Interviewer: The target is from large ribosomal subunit protein mL49: PPPALPYFVRRSRMHNVPVYRDLTHGNRKMTVIRKIEGDIWALEGELKAFLGRRAGREPLTQVNELTGTLRIKGYFDGEVKAWLLEKGF

The starting antibody Fv is: VH: QVQLVQSGAELKKPGASVKLSCKASGYTSDDLWISWVKQATGQGLEWIGEIKFSNGRTYYNEKFKGRATLTADKSTSTAYMELRSLRSEDSAVYFCARLSPALYPDIWGTGTTVTVSS VL: DIQMTQSPSSLSASVGDRVTITCKASDHVLTSLAWYQQKPGQAPRLLISGASRLQTGVPSRFSGSGTGKDYTLTISSLQPEDFATYYCQQVLKFPPTFGGGTKVEIK

This is the structural model for those sequences.
Amino acid sequence: PPPALPYFVRRSRMHNVPVYRDLTHGNRKMTVIRKIEGDIWALEGELKAFLGRRAGREPLTQVNELTGTLRIKGYFDGEVKAWLLEKGF
Amino acid sequence: QVQLVQSGAELKKPGASVKLSCKASGYTSDDLWISWVKQATGQGLEWIGEIKFSNGRTYYNEKFKGRATLTADKSTSTAYMELRSLRSEDSAVYFCARLSPALYPDIWGTGTTVTVSS
Amino acid sequence: DIQMTQSPSSLSASVGDRVTITCKASDHVLTSLAWYQQKPGQAPRLLISGASRLQTGVPSRFSGSGTGKDYTLTISSLQPEDFATYYCQQVLKFPPTFGGGTKVEIK
Repeated sequence: PPPALPYFVRRSRMHNVPVYRDLTHGNRKMTVIRKIEGDIWALEGELKAFLGRRAGREPLTQVNELTGTLRIKGYFDGEVKAWLLEKGF
Repeated sequence: QVQLVQSGAELKKPGASVKLSCKASGYTSDDLWISWVKQATGQGLEWIGEIKFSNGRTYYNEKFKGRATLTADKSTSTAYMELRSLRSEDSAVYFCARLSPALYPDIWGTGTTVTVSS
Repeated sequence: DIQMTQSPSSLSASVGDRVTITCKASDHVLTSLAWYQQKPGQAPRLLISGASRLQTGVPSRFSGSGTGKDYTLTISSLQPEDFATYYCQQVLKFPPTFGGGTKVEIK
């Protein structure tokens, strides 16, 4: 059964965890999580704390509730995938 | 395969200090985290703190702040925990454990017994 | 700190029995919950991470479940080698606190 959390992350059409790297303006490194449903702000808060524990400071993030997208400044795709897999997504 | 080899048993008097070691043998990852856990005889488990090898960053349980110091030697893959001003209630087995990428203690050392008696 | 309350503190059961151990958190831990097995004289062994993710090499008779504040470890058919003390731990917030333990004795 799905995890009992206030949020949910659906797999991509190819059944992958929907975490991607993005590079904007030629130099702005981003990690992007898509297909977030439910309380995206709760997911943001938990994930920032997790990444802050690993990196020593919480990364800057941006939530888009309409598209179900969370953007994280920096490349954290490996860490984010590991975290999502532990949550059961 | 990673193994955590801990230093041998210690017998100490109250007021002394002890420095315990935890060597990660067979380890090749750059992102090693070691957590320390206390278990007094017949008692449960209590988290002391953790350390990241790459930069020496530490986090401590408030209960041990000021008496415990965690350090790491990246070149030997060895973590250390120093506990100062020992008391009888510090008699315990002290475990080290590696944290997974999701920060779960997934590999544990065999523990070091510390006995504090007058 | 988040308090983790395990129940029962001990139990006796026969080989083949279904055993259920519960762990209640004083605040939501959002499936950031581990279960450990510890035999006398040994280090704890991680059985379950993320409330339900079975670790490699752990027999499939072990399973974990739970939501919010309430988590359960189940042994579907108790074996003689399962005689041990079991602990839960939340890893969501500092300090990552453990439950008080549940000692499982085989009749």

Where is the site?

Designer: Mainly on helices bearing Glu46, Phe50, Arg53, Arg54, Trp83, Glu86 and Lys87, plus nearby loops. All structures and outcomes here are computed, not measured. H: and L: mark the antibody's heavy and light chains, each numbered sequentially; unprefixed residues are the target's.

Interviewer: H:Lys52 hydrogen-bonds to Arg54's backbone, H:Leu103 rests on Phe50, Arg53 and Arg54, and H:Tyr104 on Glu86. Does H:K52R+H:L103W+H:Y104R change the binder's hold?

Designer: Yes, its predicted hold is far weaker, with no reliable pose. Tryptophan may be too bulky for the leucine's place.

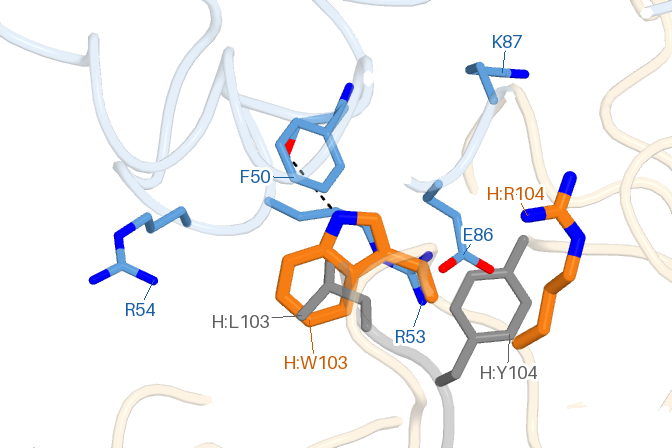
H:L103W+H:Y104R near Phe50, Arg53, Arg54 and Glu86, with old side chains gray, new ones orange and target residues blue. Throughout, dashed lines are the polar contacts of just the one model drawn; the text follows the consensus of the predictions, so the two can differ.

Interviewer: H:K52S+H:L103I+H:Y104G+L:F94L also alters L:Phe94, which lies against Arg53. Would binding suffer?

Designer: Yes, greatly, the prediction says. No pose settles, perhaps because smaller side chains surrender packing surface.

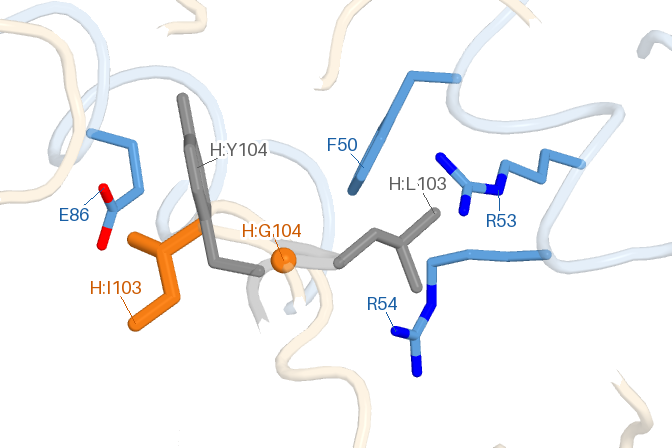
H:L103I+H:Y104G overlaid on the starting pose, near Phe50, Arg53, Arg54 and Glu86.

Interviewer: Framework residue L:Ser49 hydrogen-bonds to Glu86, L:Gly50 grazes it, and L:Leu92 grazes Glu46. Would L:S49R+L:G50R+L:L92I be preferred?

Designer: No, the start is predicted to bind far better. The placement is uncertain; arginines could complement Glu86 but may not fit.

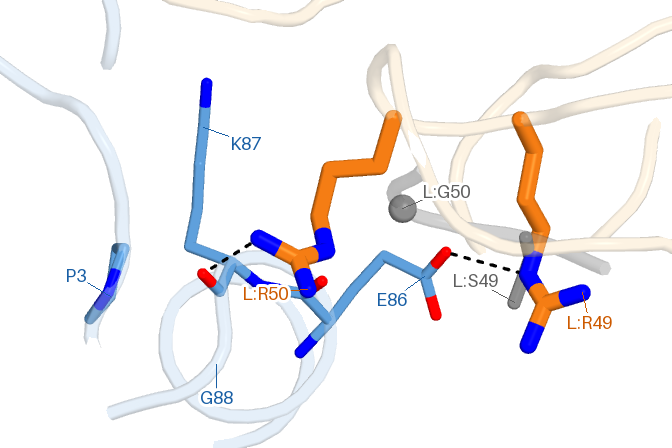
L:S49R+L:G50R near Glu86, Lys87 and Gly88.

Interviewer: H:Tyr59 hydrogen-bonds to Arg53's backbone, H:Pro101's backbone to Arg54, and H:Ser100 brushes Arg54. Would H:Y59V+H:S100D+H:P101S+H:Y104F bind less well?

Designer: Yes, far less well by prediction, without a trustworthy pose. Losing proline might loosen the CDR-H3 loop.

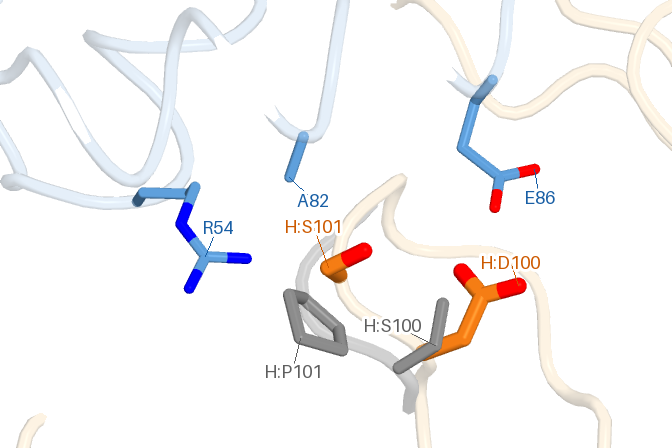
H:S100D+H:P101S near Arg54, Ala82 and Glu86.

Interviewer: H:Arg57 leans on Gly56, and L:Ser32 hydrogen-bonds to Lys87. Does H:R57I+H:Y104L+L:S32D hold on differently?

Designer: Yes, it is expected to lose hold badly. With no clear pose, I can only suspect that Glu46 repels the aspartate.

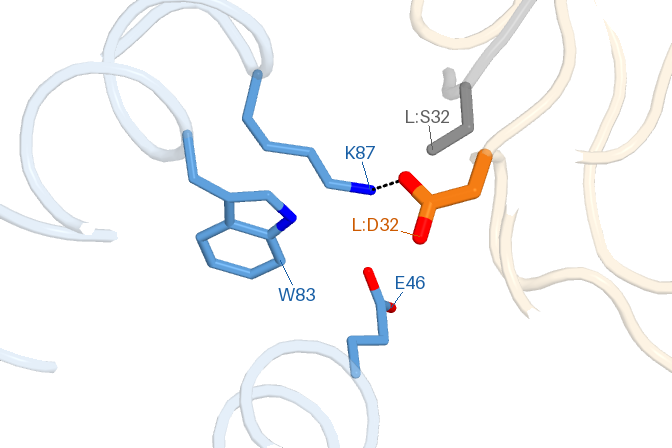
L:S32D near Glu46, Trp83 and Lys87.

Interviewer: L:Leu30 touches Glu46, and its backbone hydrogen-bonds to Lys87. Would binding suffer with H:S100G+H:L103F+L:L30P+L:S32M?

Designer: Yes, predicted binding drops and the pose is unresolved. Proline may distort CDR-L1, while methionine lacks serine's hydroxyl.

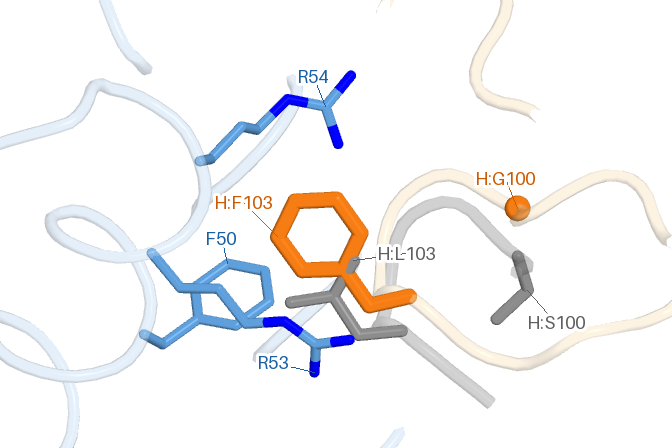
H:S100G+H:L103F near Phe50, Arg53 and Arg54.

Interviewer: H:Glu50 forms a salt bridge with Arg53, which H:Leu99 skims. Would H:E50Q+H:L99F+L:L30P be preferred?

Designer: No, the prediction strongly favors the start. No dependable pose emerges, and neutralizing the glutamate plausibly contributes.

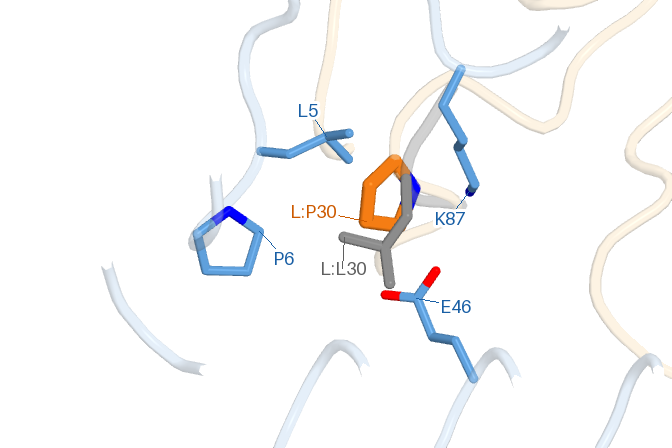
L:L30P overlaid on the starting pose, near Leu5, Pro6, Glu46 and Lys87.

Interviewer: L:Arg53 lies against Glu86 in a salt bridge. Would H:E50K+H:P101L+L:R53T bind less well?

Designer: Yes, less well in the model, with no firm pose. The mutations remove salt-bridge partners and could set lysine against the target's Arg53.

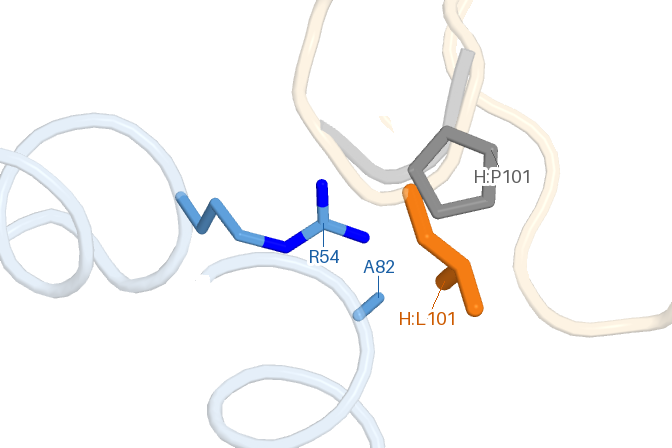
H:P101L near Arg54 and Ala82.

Interviewer: H:Trp33 lies against Arg53 and Arg54, and L:Thr31 against Leu5. Does H:W33I+L:T31D+L:S32A change the hold?

Designer: Yes, the computed hold weakens sharply. The pose is uncertain, but isoleucine lacks the broad aromatic face that suits arginines.

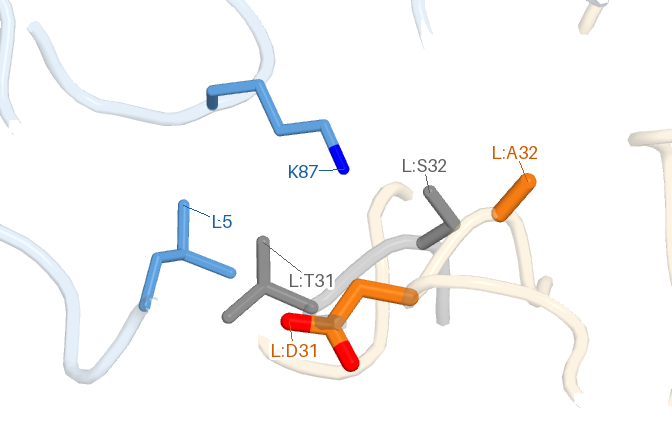
L:T31D+L:S32A near Leu5 and Lys87.

Interviewer: H:Asp31 forms a salt bridge with Arg54, and H:Ala102 sits against Glu86. Would binding suffer with H:D31E+H:A102R+H:Y104N+L:S32K?

Designer: Yes, severely, as modelled. No convincing pose remains; long side chains may crowd places that held small ones.

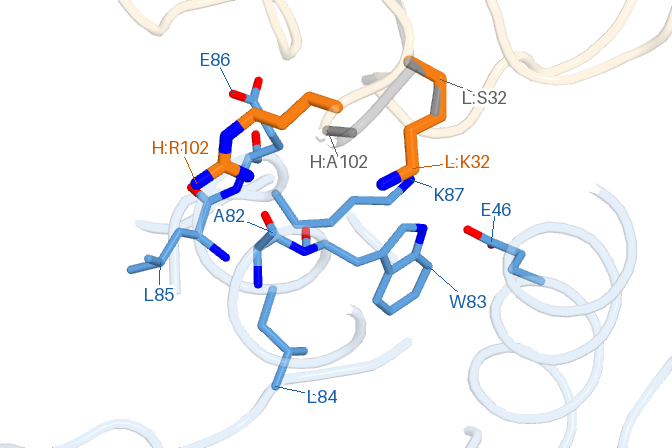
H:A102R+L:S32K overlaid on the starting pose, near Glu46, Trp83, Glu86 and Lys87.

Interviewer: H:R57L+H:Y59T+H:L103I+L:F94V revisits residues touching Gly56, Phe50, Arg53 and Arg54. Would it be preferred?

Designer: No, predicted binding is about the same, so the start stays. H:Leu57, H:Ile103 and L:Val94 keep their predecessors' packing partners, suggesting these positions accept aliphatic side chains. H:Thr59 loses steady contact, and H:Lys52 loses its hydrogen bond.

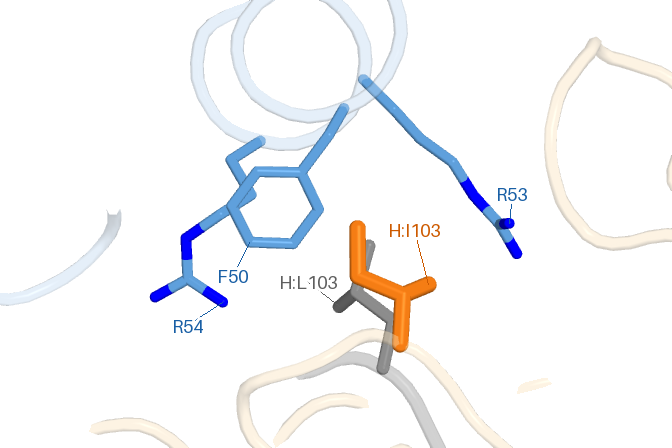
H:L103I near Phe50, Arg53 and Arg54.

Interviewer: L:L30G+L:L92Y+L:P96L changes the leucines beside Glu46 and a proline with no steady contact. Would it bind less well?

Designer: No, it is predicted to bind better and becomes the running best. L:Tyr92 packs against Ala49, while L:Gly30 just grazes Glu46 and L:Leu96 Arg53. L:Thr31 gains hydrogen bonds to Tyr7 and Glu46, and H:Leu103's backbone to Arg53, though H:Lys52 and L:Ser32 lose theirs. Glycine may let CDR-L1 resettle as tyrosine adds surface, but no mutation is tested alone.

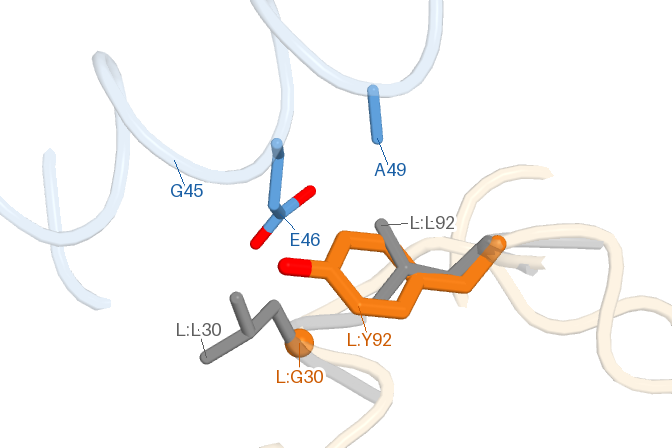
L:L30G+L:L92Y near Gly45, Glu46 and Ala49, with the old binder overlaid on the new pose.

Interviewer: Now H:Lys52 sits near the like-charged Arg54, H:Tyr59 still bonds to Arg53's backbone, H:Ser100 grazes Glu86, and L:Val91 grazes Arg53. Does adding H:K52R+H:Y59F+H:S100T+L:V91I change the hold?

Designer: Yes, the predicted hold improves, making this the running best. H:Thr100 packs against and hydrogen-bonds to Glu86, and H:Phe59 rests on Gly56; H:Arg52 and L:Ile91 change little. H:Ala102 gains Trp83 packing and a backbone bond to Glu86, and L:Ser32 bonds to Glu46. H:Tyr104 and L:Ser49 release Glu86. Threonine's extra methyl may help seat CDR-H3, though the credit is shared.

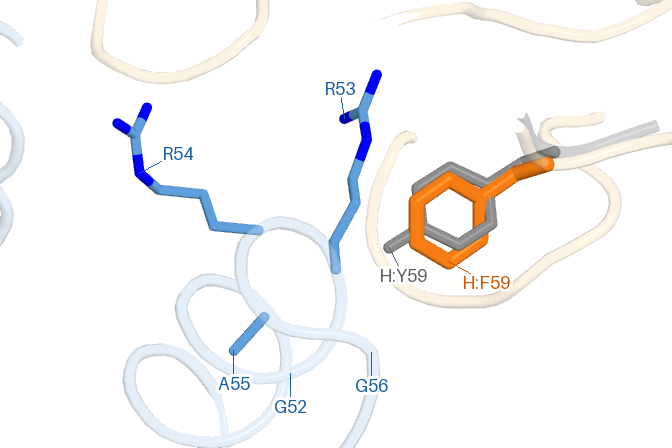
H:Y59F near Gly52, Arg53, Arg54, Ala55 and Gly56.

Interviewer: H:W33Y+H:F59Y+H:T100S undoes those mutations beside Gly56 and Glu86, and replaces the tryptophan on Arg54. Would binding suffer?

Designer: Yes, predicted binding falls, so the running best stays. H:Tyr33 still covers Arg54, but H:Tyr59 only skims the target and H:Ser100 disengages. H:Ala102 loses its backbone bond, while H:Tyr104 and L:Ser49 return to Glu86. That suggests Glu86 is better held through H:Thr100 and H:Ala102, although the smaller ring at H:33 may matter too.

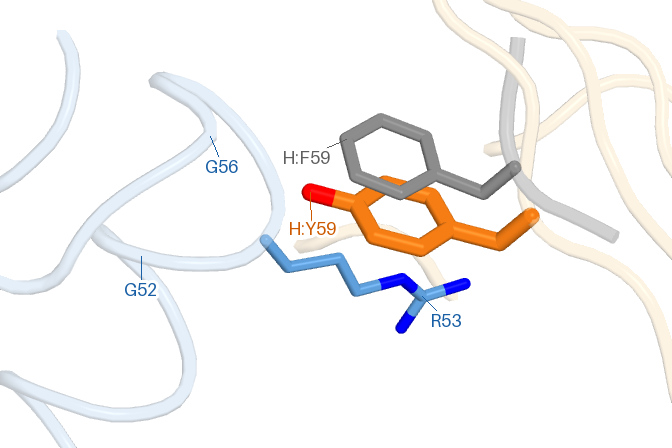
H:F59Y near Gly52, Arg53 and Gly56.

Interviewer: H:Trp33 and H:Arg52 adjoin Arg54, and L:Ser32 bonds to Glu46. Would H:W33E+H:R52Q+L:S32Y be preferred?

Designer: No, the running best is predicted to bind far better. H:Gln52 bonds to the Arg53 and Arg54 backbone, and L:Tyr32 to Trp83 and Glu46's backbone. But H:Glu33 hardly reaches Arg54, and H:Asp31's salt bridge and H:Thr100's hydrogen bond vanish. The new bonds apparently cannot offset those losses and the missing aromatic face.

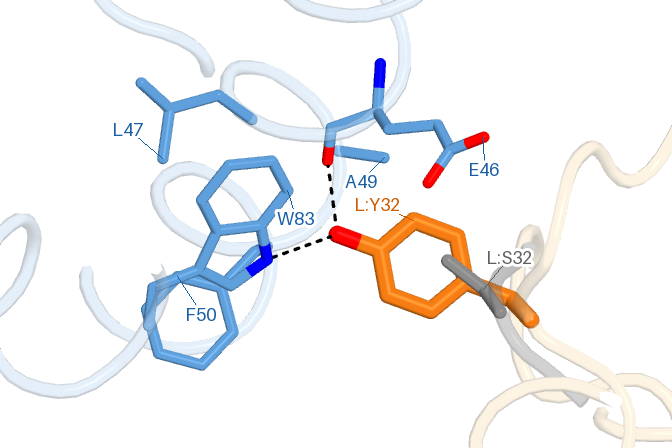
L:S32Y near Glu46, Ala49, Phe50 and Trp83.

Interviewer: Which design is best overall?

Designer: The one carrying L:L30G+L:L92Y+L:P96L and H:K52R+H:Y59F+H:S100T+L:V91I. It is predicted to bind far better than the start, with moderate confidence in its interface.

Its sequence is: VH: QVQLVQSGAELKKPGASVKLSCKASGYTSDDLWISWVKQATGQGLEWIGEIRFSNGRTFYNEKFKGRATLTADKSTSTAYMELRSLRSEDSAVYFCARLTPALYPDIWGTGTTVTVSS VL: DIQMTQSPSSLSASVGDRVTITCKASDHVGTSLAWYQQKPGQAPRLLISGASRLQTGVPSRFSGSGTGKDYTLTISSLQPEDFATYYCQQIYKFPLTFGGGTKVEIK

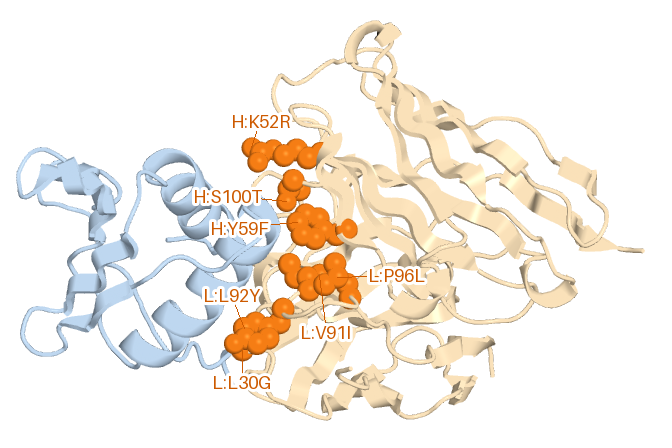
The whole final complex, target pale blue and binder pale orange, with side chains that differ from the start as orange spheres.

Interviewer: What does this target want from a binder?

Designer: The predictions favor acids and nonpolar surface around its arginines: H:Asp31 and H:Trp33 at Arg54, H:Glu50 and L:Phe94 at Arg53, and an aliphatic H:103 against Phe50 and Arg53. They favor small residues at Glu86, namely H:Thr100 and H:Ala102, and small hydroxyl side chains at Glu46, namely L:Thr31 and L:Ser32. Aromatic H:Phe59 and L:Tyr92 cover Gly56 and Ala49.

They disfavor designs that strip the ring from H:33, remove H:50's negative charge, enlarge H:103, put proline at L:30, or replace H:Pro101, H:Tyr104 or L:Ser32. Since mutations always come in groups, each preference remains an inference.